Biochemist: A tryptophan on one strand of the target, ribosomal silencing factor RsfS from Chloroflexota, lies against our helical minibinder.

The target reads: MVHGLINSLEEKKAEDVVLLDLKDIAIFTDYFIICSGTSNRMLNSLVRSVRETAKKKFNIIGKKEGEPQDGWITLDYGDVVVHIFSPKNRAYYQLEKLWEKGRLLLKLK

The starting binder reads: SREEGVREAAKAILEWLEKFAEDHPDAREEADRLIRELRELVEDPDDSPDRIASIFRAVMRLFRRAGQ

Computed backbone of the complex, before any changes:
Amino acid sequence: MVHGLINSLEEKKAEDVVLLDLKDIAIFTDYFIICSGTSNRMLNSLVRSVRETAKKKFNIIGKKEGEPQDGWITLDYGDVVVHIFSPKNRAYYQLEKLWEKGRLLLKLK
Amino acid sequence: SREEGVREAAKAILEWLEKFAEDHPDAREEADRLIRELRELVEDPDDSPDRIASIFRAVMRLFRRAGQ
Repeated sequence: MVHGLINSLEEKKAEDVVLLDLKDIAIFTDYFIICSGTSNRMLNSLVRSVRETAKKKFNIIGKKEGEPQDGWITLDYGDVVVHIFSPKNRAYYQLEKLWEKGRLLLKLK
Repeated sequence: SREEGVREAAKAILEWLEKFAEDHPDAREEADRLIRELRELVEDPDDSPDRIASIFRAVMRLFRRAGQ
């Protein structure tokens, strides 16, 4: 599932895609996928692409929180949580530094 | 151990939330409630992931609301 969701983000040109393995440090999910989109339209496109892939390929409907105007959307699939940020909020919150003791499995530009 | 993981996660989220509260005094009252819960987990971590996960989600909701 993780690779399918990452592929859906790449198809929509998501920026700075990161995959963190949290199995050894986080106690509530296995993976974070973190990426950026540079406009509200792009953020919405990324959200739709992930949700369509999760539903069509994996038959999973996650919990969505946040809207593009918030600059931070989460799509929670239980074992995987997708974080979609504006570049400004990604730099401010530094979510991947919060969980830096996790294993960085993938970093795409 | 699970308890060590909960303690480490609580410490990380606590530091994250404290920095946010310094930047957003209008969110201070909500942040202080979550800070108290996190400090309790640092002192006495449980072996259940449900509480730390709930607190982490609540912190993210606070950031979205106060960040607008």

What can you tell me about mutating the binder?

Structural biologist: Its first and third helices face the target. Every structure and binding change I describe is computed, not measured.

Biochemist: Take glycine 5 to isoleucine, lysine 19 to arginine and phenylalanine 63 to methionine. Gly5 grazes target Ile25 and Ile27, Lys19 has no lasting partner, and Phe63 meets target Trp72 and Tyr93. What affinity change is expected?

Structural biologist: An increase, so this becomes the parent sequence. Ile5 rests against the target's Asp24, Ile25 and Ile27 loop, plausibly adding buried surface. Met63 keeps Tyr93 but leaves Trp72, and Arg19 stays free. No mutation can take sole credit.

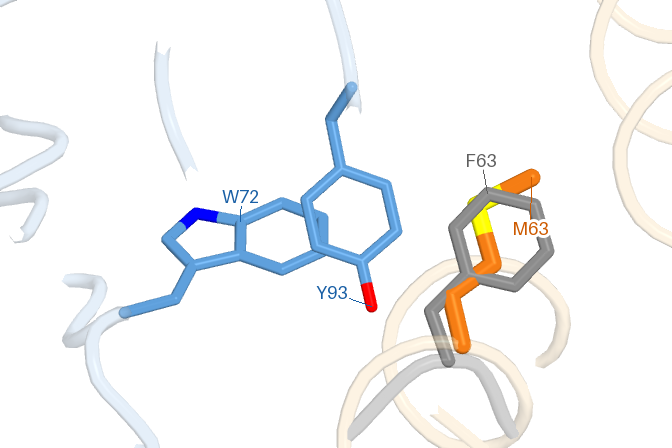
Phenylalanine 63 to methionine near Trp72 and Tyr93, with old side chains gray, new ones orange and target residues blue. Here and below, any dashes link polar atoms that lie close in one sampled model; some don't hold up in repeat predictions, and the text doesn't count them.

Biochemist: Suppose we reverse isoleucine 5 to glycine and methionine 63 to phenylalanine, giving up those side chains, and change the noncontacting valine 42 to isoleucine. What is the net effect?

Structural biologist: A predicted loss in binding. Phe63 regains target Trp72 and Ile42 touches nothing, but Gly5 only skims target Ile25. That fits the loop preferring a substantial side chain.

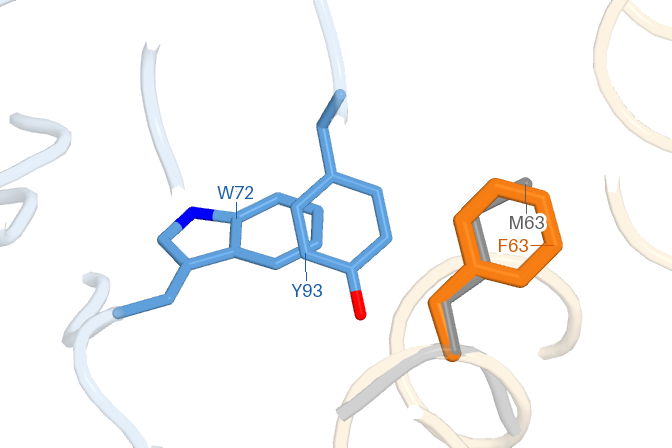
Methionine 63 to phenylalanine, with target Trp72 and Tyr93.

Biochemist: Glu8 forms a salt bridge with target Lys101, and Asp23 hydrogen-bonds to target Tyr92. Do glutamate 8 to tryptophan and aspartate 23 to tyrosine favour complex formation?

Structural biologist: They disfavour it in the model. Neither ring finds a steady partner, so polar interactions are apparently surrendered for nothing.

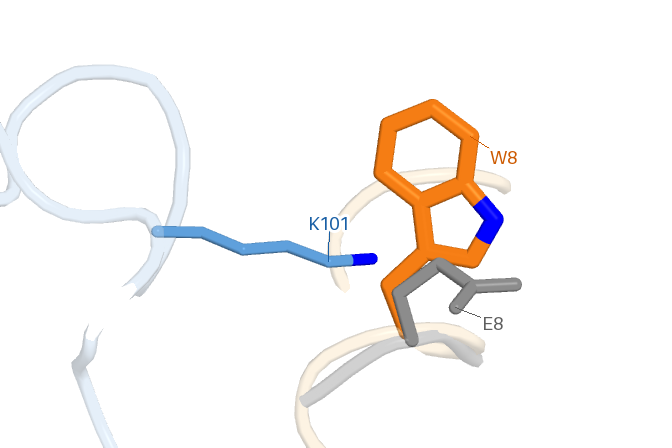
Glutamate 8 to tryptophan, with target Lys101.

Biochemist: Ala12 brushes target Leu98, while Ala53 and Met60 lie against target Phe28 and Trp72, respectively. After alanine 12 to aspartate, alanine 53 to serine and methionine 60 to lysine, how well does it bind?

Structural biologist: Far less well, by prediction. Asp12 pairs with target Lys101, and the others keep their aromatic neighbours. Burying a charge or hydroxyl there may cost too much desolvation.

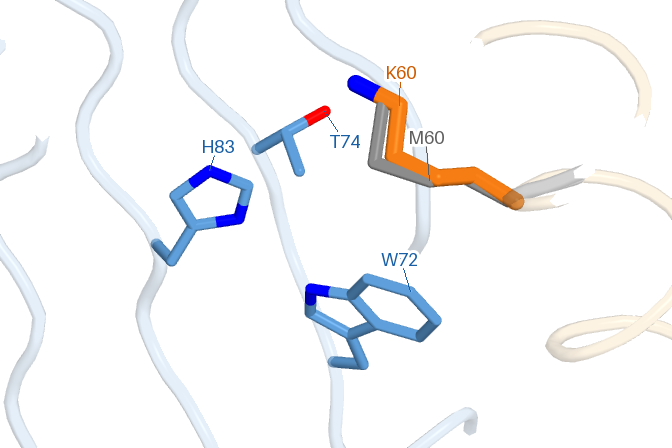
Methionine 60 to lysine, with target Trp72, Thr74 and His83.

Biochemist: Now pair alanine 12 to aspartate with arginine 64 to isoleucine. Arg64 salt-bridges target Glu65, touches Gly66 and Asp70, and hydrogen-bonds to the Trp72 backbone. Keep or drop?

Structural biologist: Keep it as the parent sequence; predicted binding improves. Ile64 nestles against target Glu65, Asp70 and Trp72, and binder Met63 now reaches Trp72. Nonpolar packing may outweigh an exposed salt bridge. Asp12 only grazes target Leu98 and Lys101, and seems an unlikely cause of the previous loss.

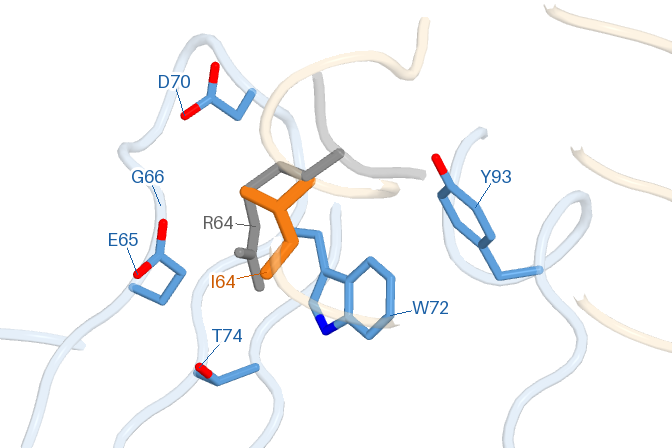
Arginine 64 to isoleucine, with target Glu65, Asp70, Trp72 and neighbours.

Biochemist: Arg2 leans on target Ile27, and Ala53 on target Phe28. What is expected from arginine 2 to lysine with alanine 53 to glycine?

Structural biologist: Higher predicted affinity, making this the parent sequence. Lys2 keeps Ile27, and Gly53 scarcely meets Phe28. Binder Pro49 gains Phe28 and Ala9 gains target Trp99, so removing a methyl may let the helices settle, though Lys2 could contribute.

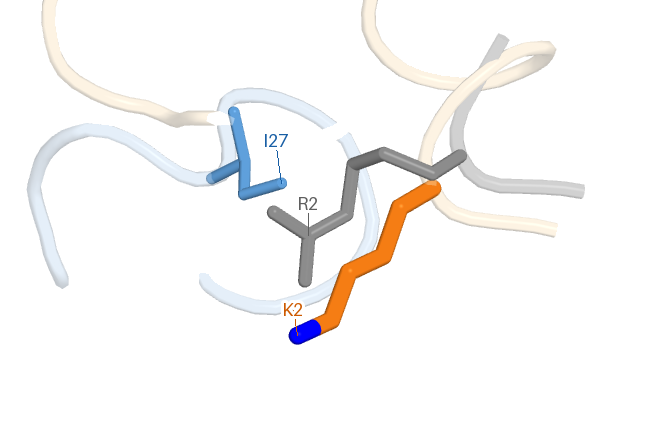
Arginine 2 to lysine, with target Ile27.

Biochemist: Phe56 sits among target Phe28, Phe32, Leu98 and Trp99, and Met60 now spans target Trp72 and His83. What is the net effect of phenylalanine 56 to tyrosine with methionine 60 to valine?

Structural biologist: Essentially none is predicted, so the parent sequence stays. Tyr56 loses Leu98 and Val60 loses His83, but the remaining aromatic contacts apparently suffice.

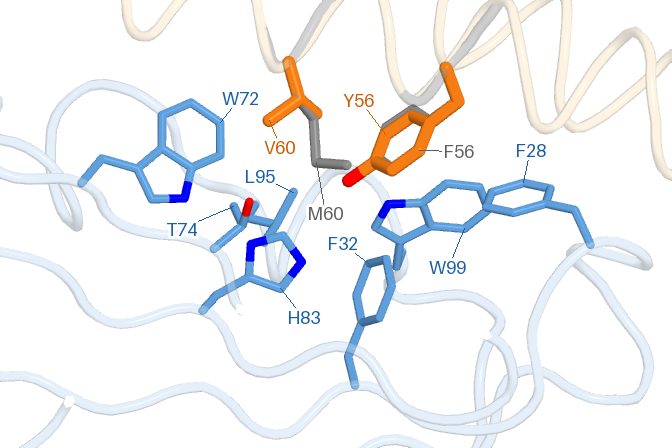
Phenylalanine 56 to tyrosine and methionine 60 to valine, with target Phe28, Phe32, Trp72, Trp99 and neighbours.

Biochemist: Is complex formation favoured by methionine 60 to valine with glycine 67 to serine, in a loop where Gly67 skims target Tyr93?

Structural biologist: Computed binding hardly moves. Ser67 finds no stable partner, and Val60 again holds only target Trp72, suggesting the His83 contact is dispensable.

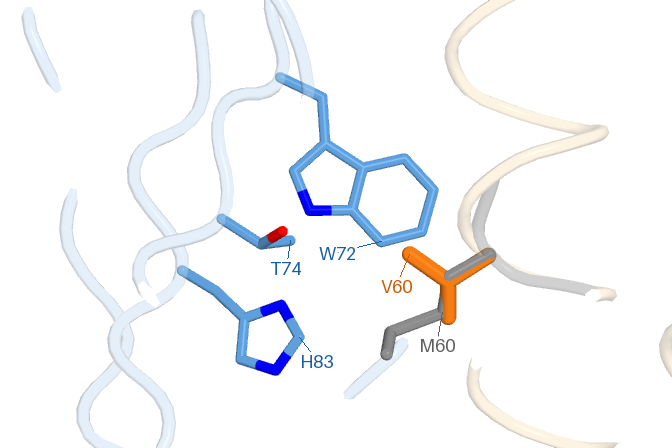
Methionine 60 to valine, with target Trp72, Thr74 and His83.

Biochemist: Gly53 lies by target Phe28, while Arg57 salt-bridges target Asp76 and hydrogen-bonds to the Gly78 backbone. How does it bind after glycine 53 to asparagine and arginine 57 to methionine?

Structural biologist: Probably less well. Asn53 hydrogen-bonds to the target backbone at Ile27 and Phe28, but Met57 engages nothing, and binder Lys2 and Val6 lose Ile27. The missing salt bridge or crowding at 53 could be responsible.

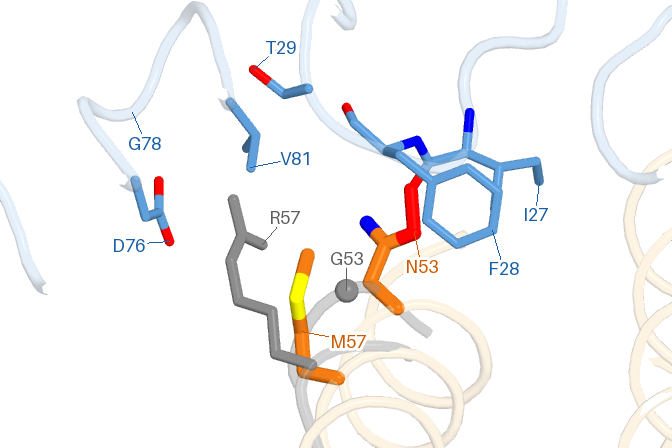
Arginine 57 to methionine and glycine 53 to asparagine, with target Ile27, Phe28, Asp76, Gly78 and neighbours.

Biochemist: Would you keep phenylalanine 56 to methionine with isoleucine 64 to valine? They alter the ring in the target's aromatic pocket and the contact with its Glu65, Asp70 and Trp72.

Structural biologist: Drop them; modelled binding suffers. Met56 loses target Phe32 and Leu98, and Val64 loses Asp70. Both probably underfill their sites.

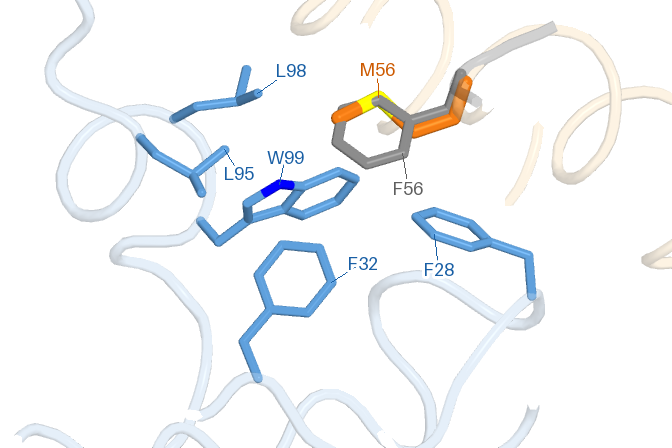
Phenylalanine 56 to methionine, with target Phe28, Phe32, Leu95, Leu98 and Trp99.

Biochemist: Ile5 now contacts target Ile25 and Ala26, Ile52 grazes the same loop, and Ile64 is as before. What is expected from isoleucine 5 to tryptophan, isoleucine 52 to methionine and isoleucine 64 to leucine?

Structural biologist: A fall in predicted affinity. Trp5 trades target Ala26 for Asp24, Met52 meets Phe28, and Leu64, like valine, misses Asp70. Shape may matter beyond hydrophobicity, though the culprit is unclear.

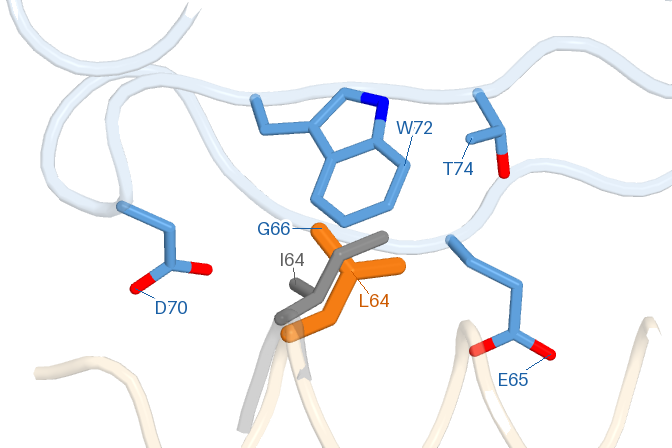
Isoleucine 64 to leucine, with target Glu65, Asp70, Trp72 and neighbours.

Biochemist: Glu15 has no steady target partner. What is the net effect of glutamate 15 to proline with phenylalanine 56 to tyrosine in the aromatic pocket?

Structural biologist: No real change is predicted. Tyr56 hydrogen-bonds to target Trp99 but loses Leu98, perhaps an even trade. Pro15 makes no contact, though proline generally strains a helix.

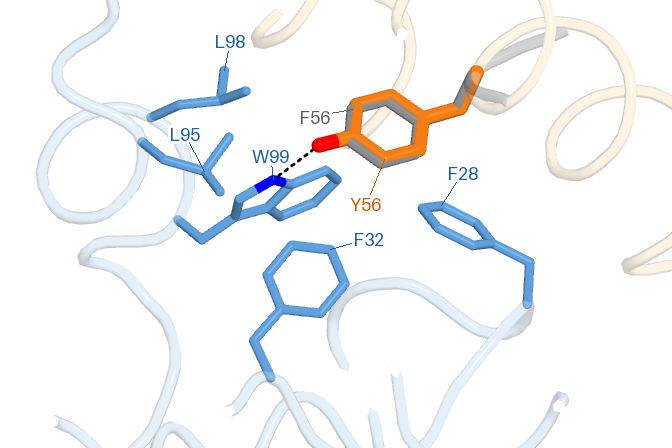
Phenylalanine 56 to tyrosine, with target Phe28, Phe32, Leu95, Leu98 and Trp99.

Biochemist: Does phenylalanine 56 to tyrosine favour the complex alongside glutamate 40 to alanine, at a noncontacting position in the second helix?

Structural biologist: It is neither favoured nor disfavoured in the model. Ala40 stays clear of the target and Tyr56 makes the same trade, so either ring seems acceptable.

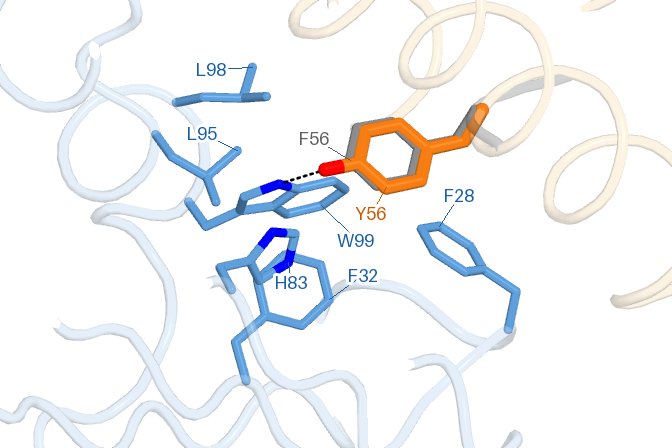
Phenylalanine 56 to tyrosine, with target Phe28, Phe32, Trp99 and neighbours.

Biochemist: Val6 presses against target Ile27. How well does a variant bind with valine 6 to alanine, phenylalanine 56 to tyrosine and glycine 67 to serine?

Structural biologist: Less well, the model suggests, although Ser67 hydrogen-bonds to target Tyr93 and Tyr56 to Trp99. Ala6 hardly reaches Ile27, and binder Lys2 loses it. Since the other mutations appear in neutral variants, I suspect Ala6.

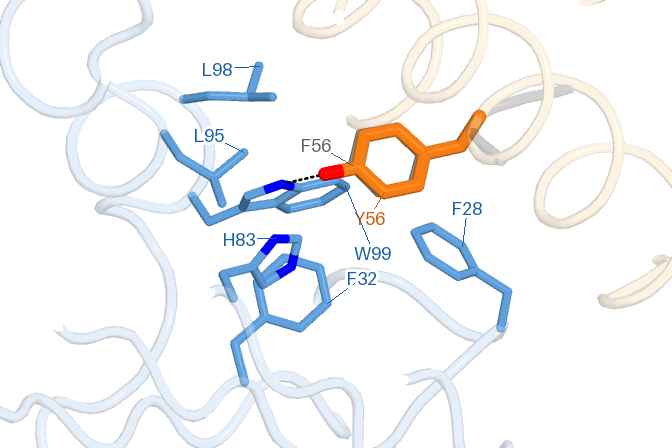
Phenylalanine 56 to tyrosine, with target Phe28, Leu98, Trp99 and neighbours.

Biochemist: Arg57 pairs with target Asp76, and Met63 touches target Trp72 and Tyr93. Keep or drop arginine 57 to glutamate with methionine 63 to tyrosine?

Structural biologist: Drop it; predicted binding is far worse, and no reliable binding arrangement emerges. Glu57 might repel Asp76 and Tyr63 might crowd its site, but I have no contacts to confirm either.

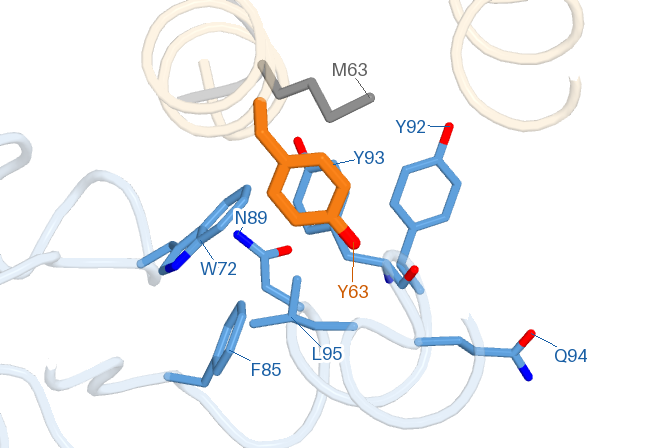
Methionine 63 to tyrosine, overlaid on the parent sequence's pose, with target Trp72, Tyr92, Tyr93 and neighbours.

Biochemist: Ile5 and Gly53 both border the target's Ile25 to Phe28 loop. What affinity change is expected from isoleucine 5 to lysine with glycine 53 to valine?

Structural biologist: A predicted decrease. Lys5 hydrogen-bonds to the target Asp24 backbone and Val53 meets Phe28, yet binder Lys2, Val6 and Pro49 lose Ile27. As with asparagine, bulk at 53 may displace the loop, though Lys5 could share the blame.

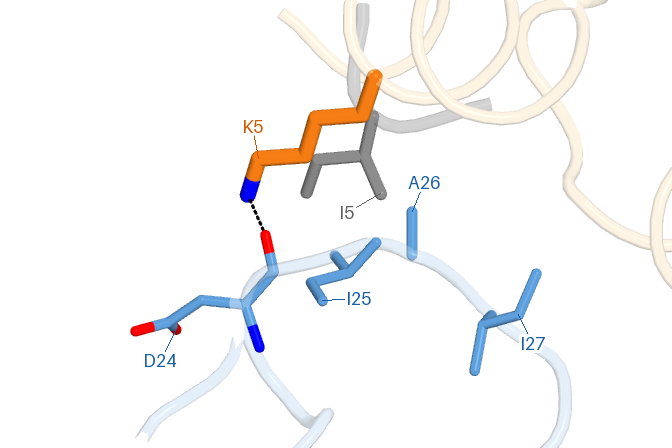
Isoleucine 5 to lysine, with target Asp24, Ile25, Ala26 and Ile27.

Biochemist: Arg19 has no lasting partner, and Met60 spans target Trp72 and His83. What is the net effect of arginine 19 to leucine with methionine 60 to glutamine?

Structural biologist: None to speak of in the prediction. Leu19 stays free and Gln60 keeps Trp72. Position 60 seems to tolerate polarity, so charge is the likelier problem with lysine.

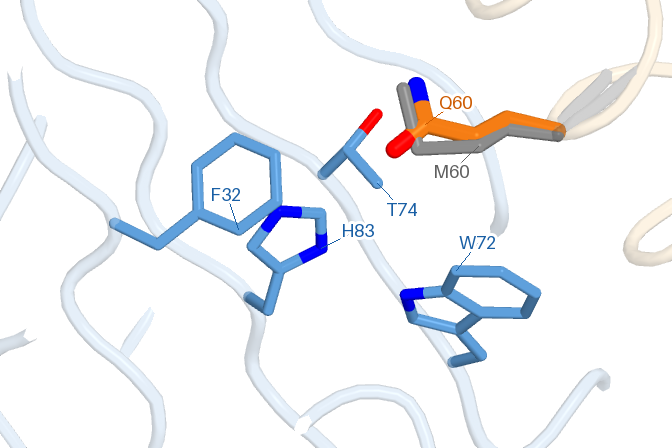
Methionine 60 to glutamine, with target Phe32, Trp72, Thr74 and His83.

Biochemist: Which design comes out best?

Structural biologist: The parent sequence carrying Lys2, Ile5, Asp12, Arg19, Gly53, Met63 and Ile64, predicted to bind far better than the start.

It reads: SKEEIVREAAKDILEWLERFAEDHPDAREEADRLIRELRELVEDPDDSPDRIGSIFRAVMRLMIRAGQ

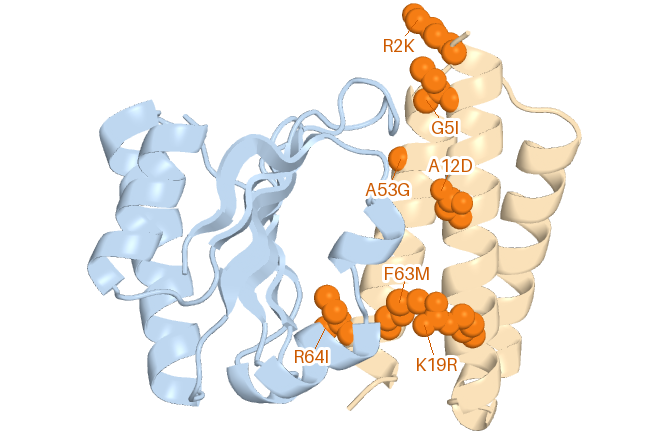
The final complex, with the target pale blue, the binder pale orange and side chains that differ from the start as orange spheres.

Biochemist: So what does this target want from a binder?

Structural biologist: The predictions favour a largely hydrophobic face. Binder Trp16, never varied, lies against target Trp72, Tyr93, Leu95 and Leu98, and phenylalanine or tyrosine at 56 fills the pocket by Phe28, Phe32 and Trp99. Target Trp72 suits an uncharged residue at 60, methionine at 63 and isoleucine at 64. The target's Ile25 to Phe28 loop suits Ile5 and Val6, with glycine leaving room at 53.

Around that face, they favour binder Arg57 opposite target Asp76, Asp23 by Tyr92, and acidic side chains near Lys101. Avoid glutamate at 57, lysine at 60, bulk at 53 and smaller side chains at 5, 6, 56 or 64, remembering that these warnings come from combined mutations.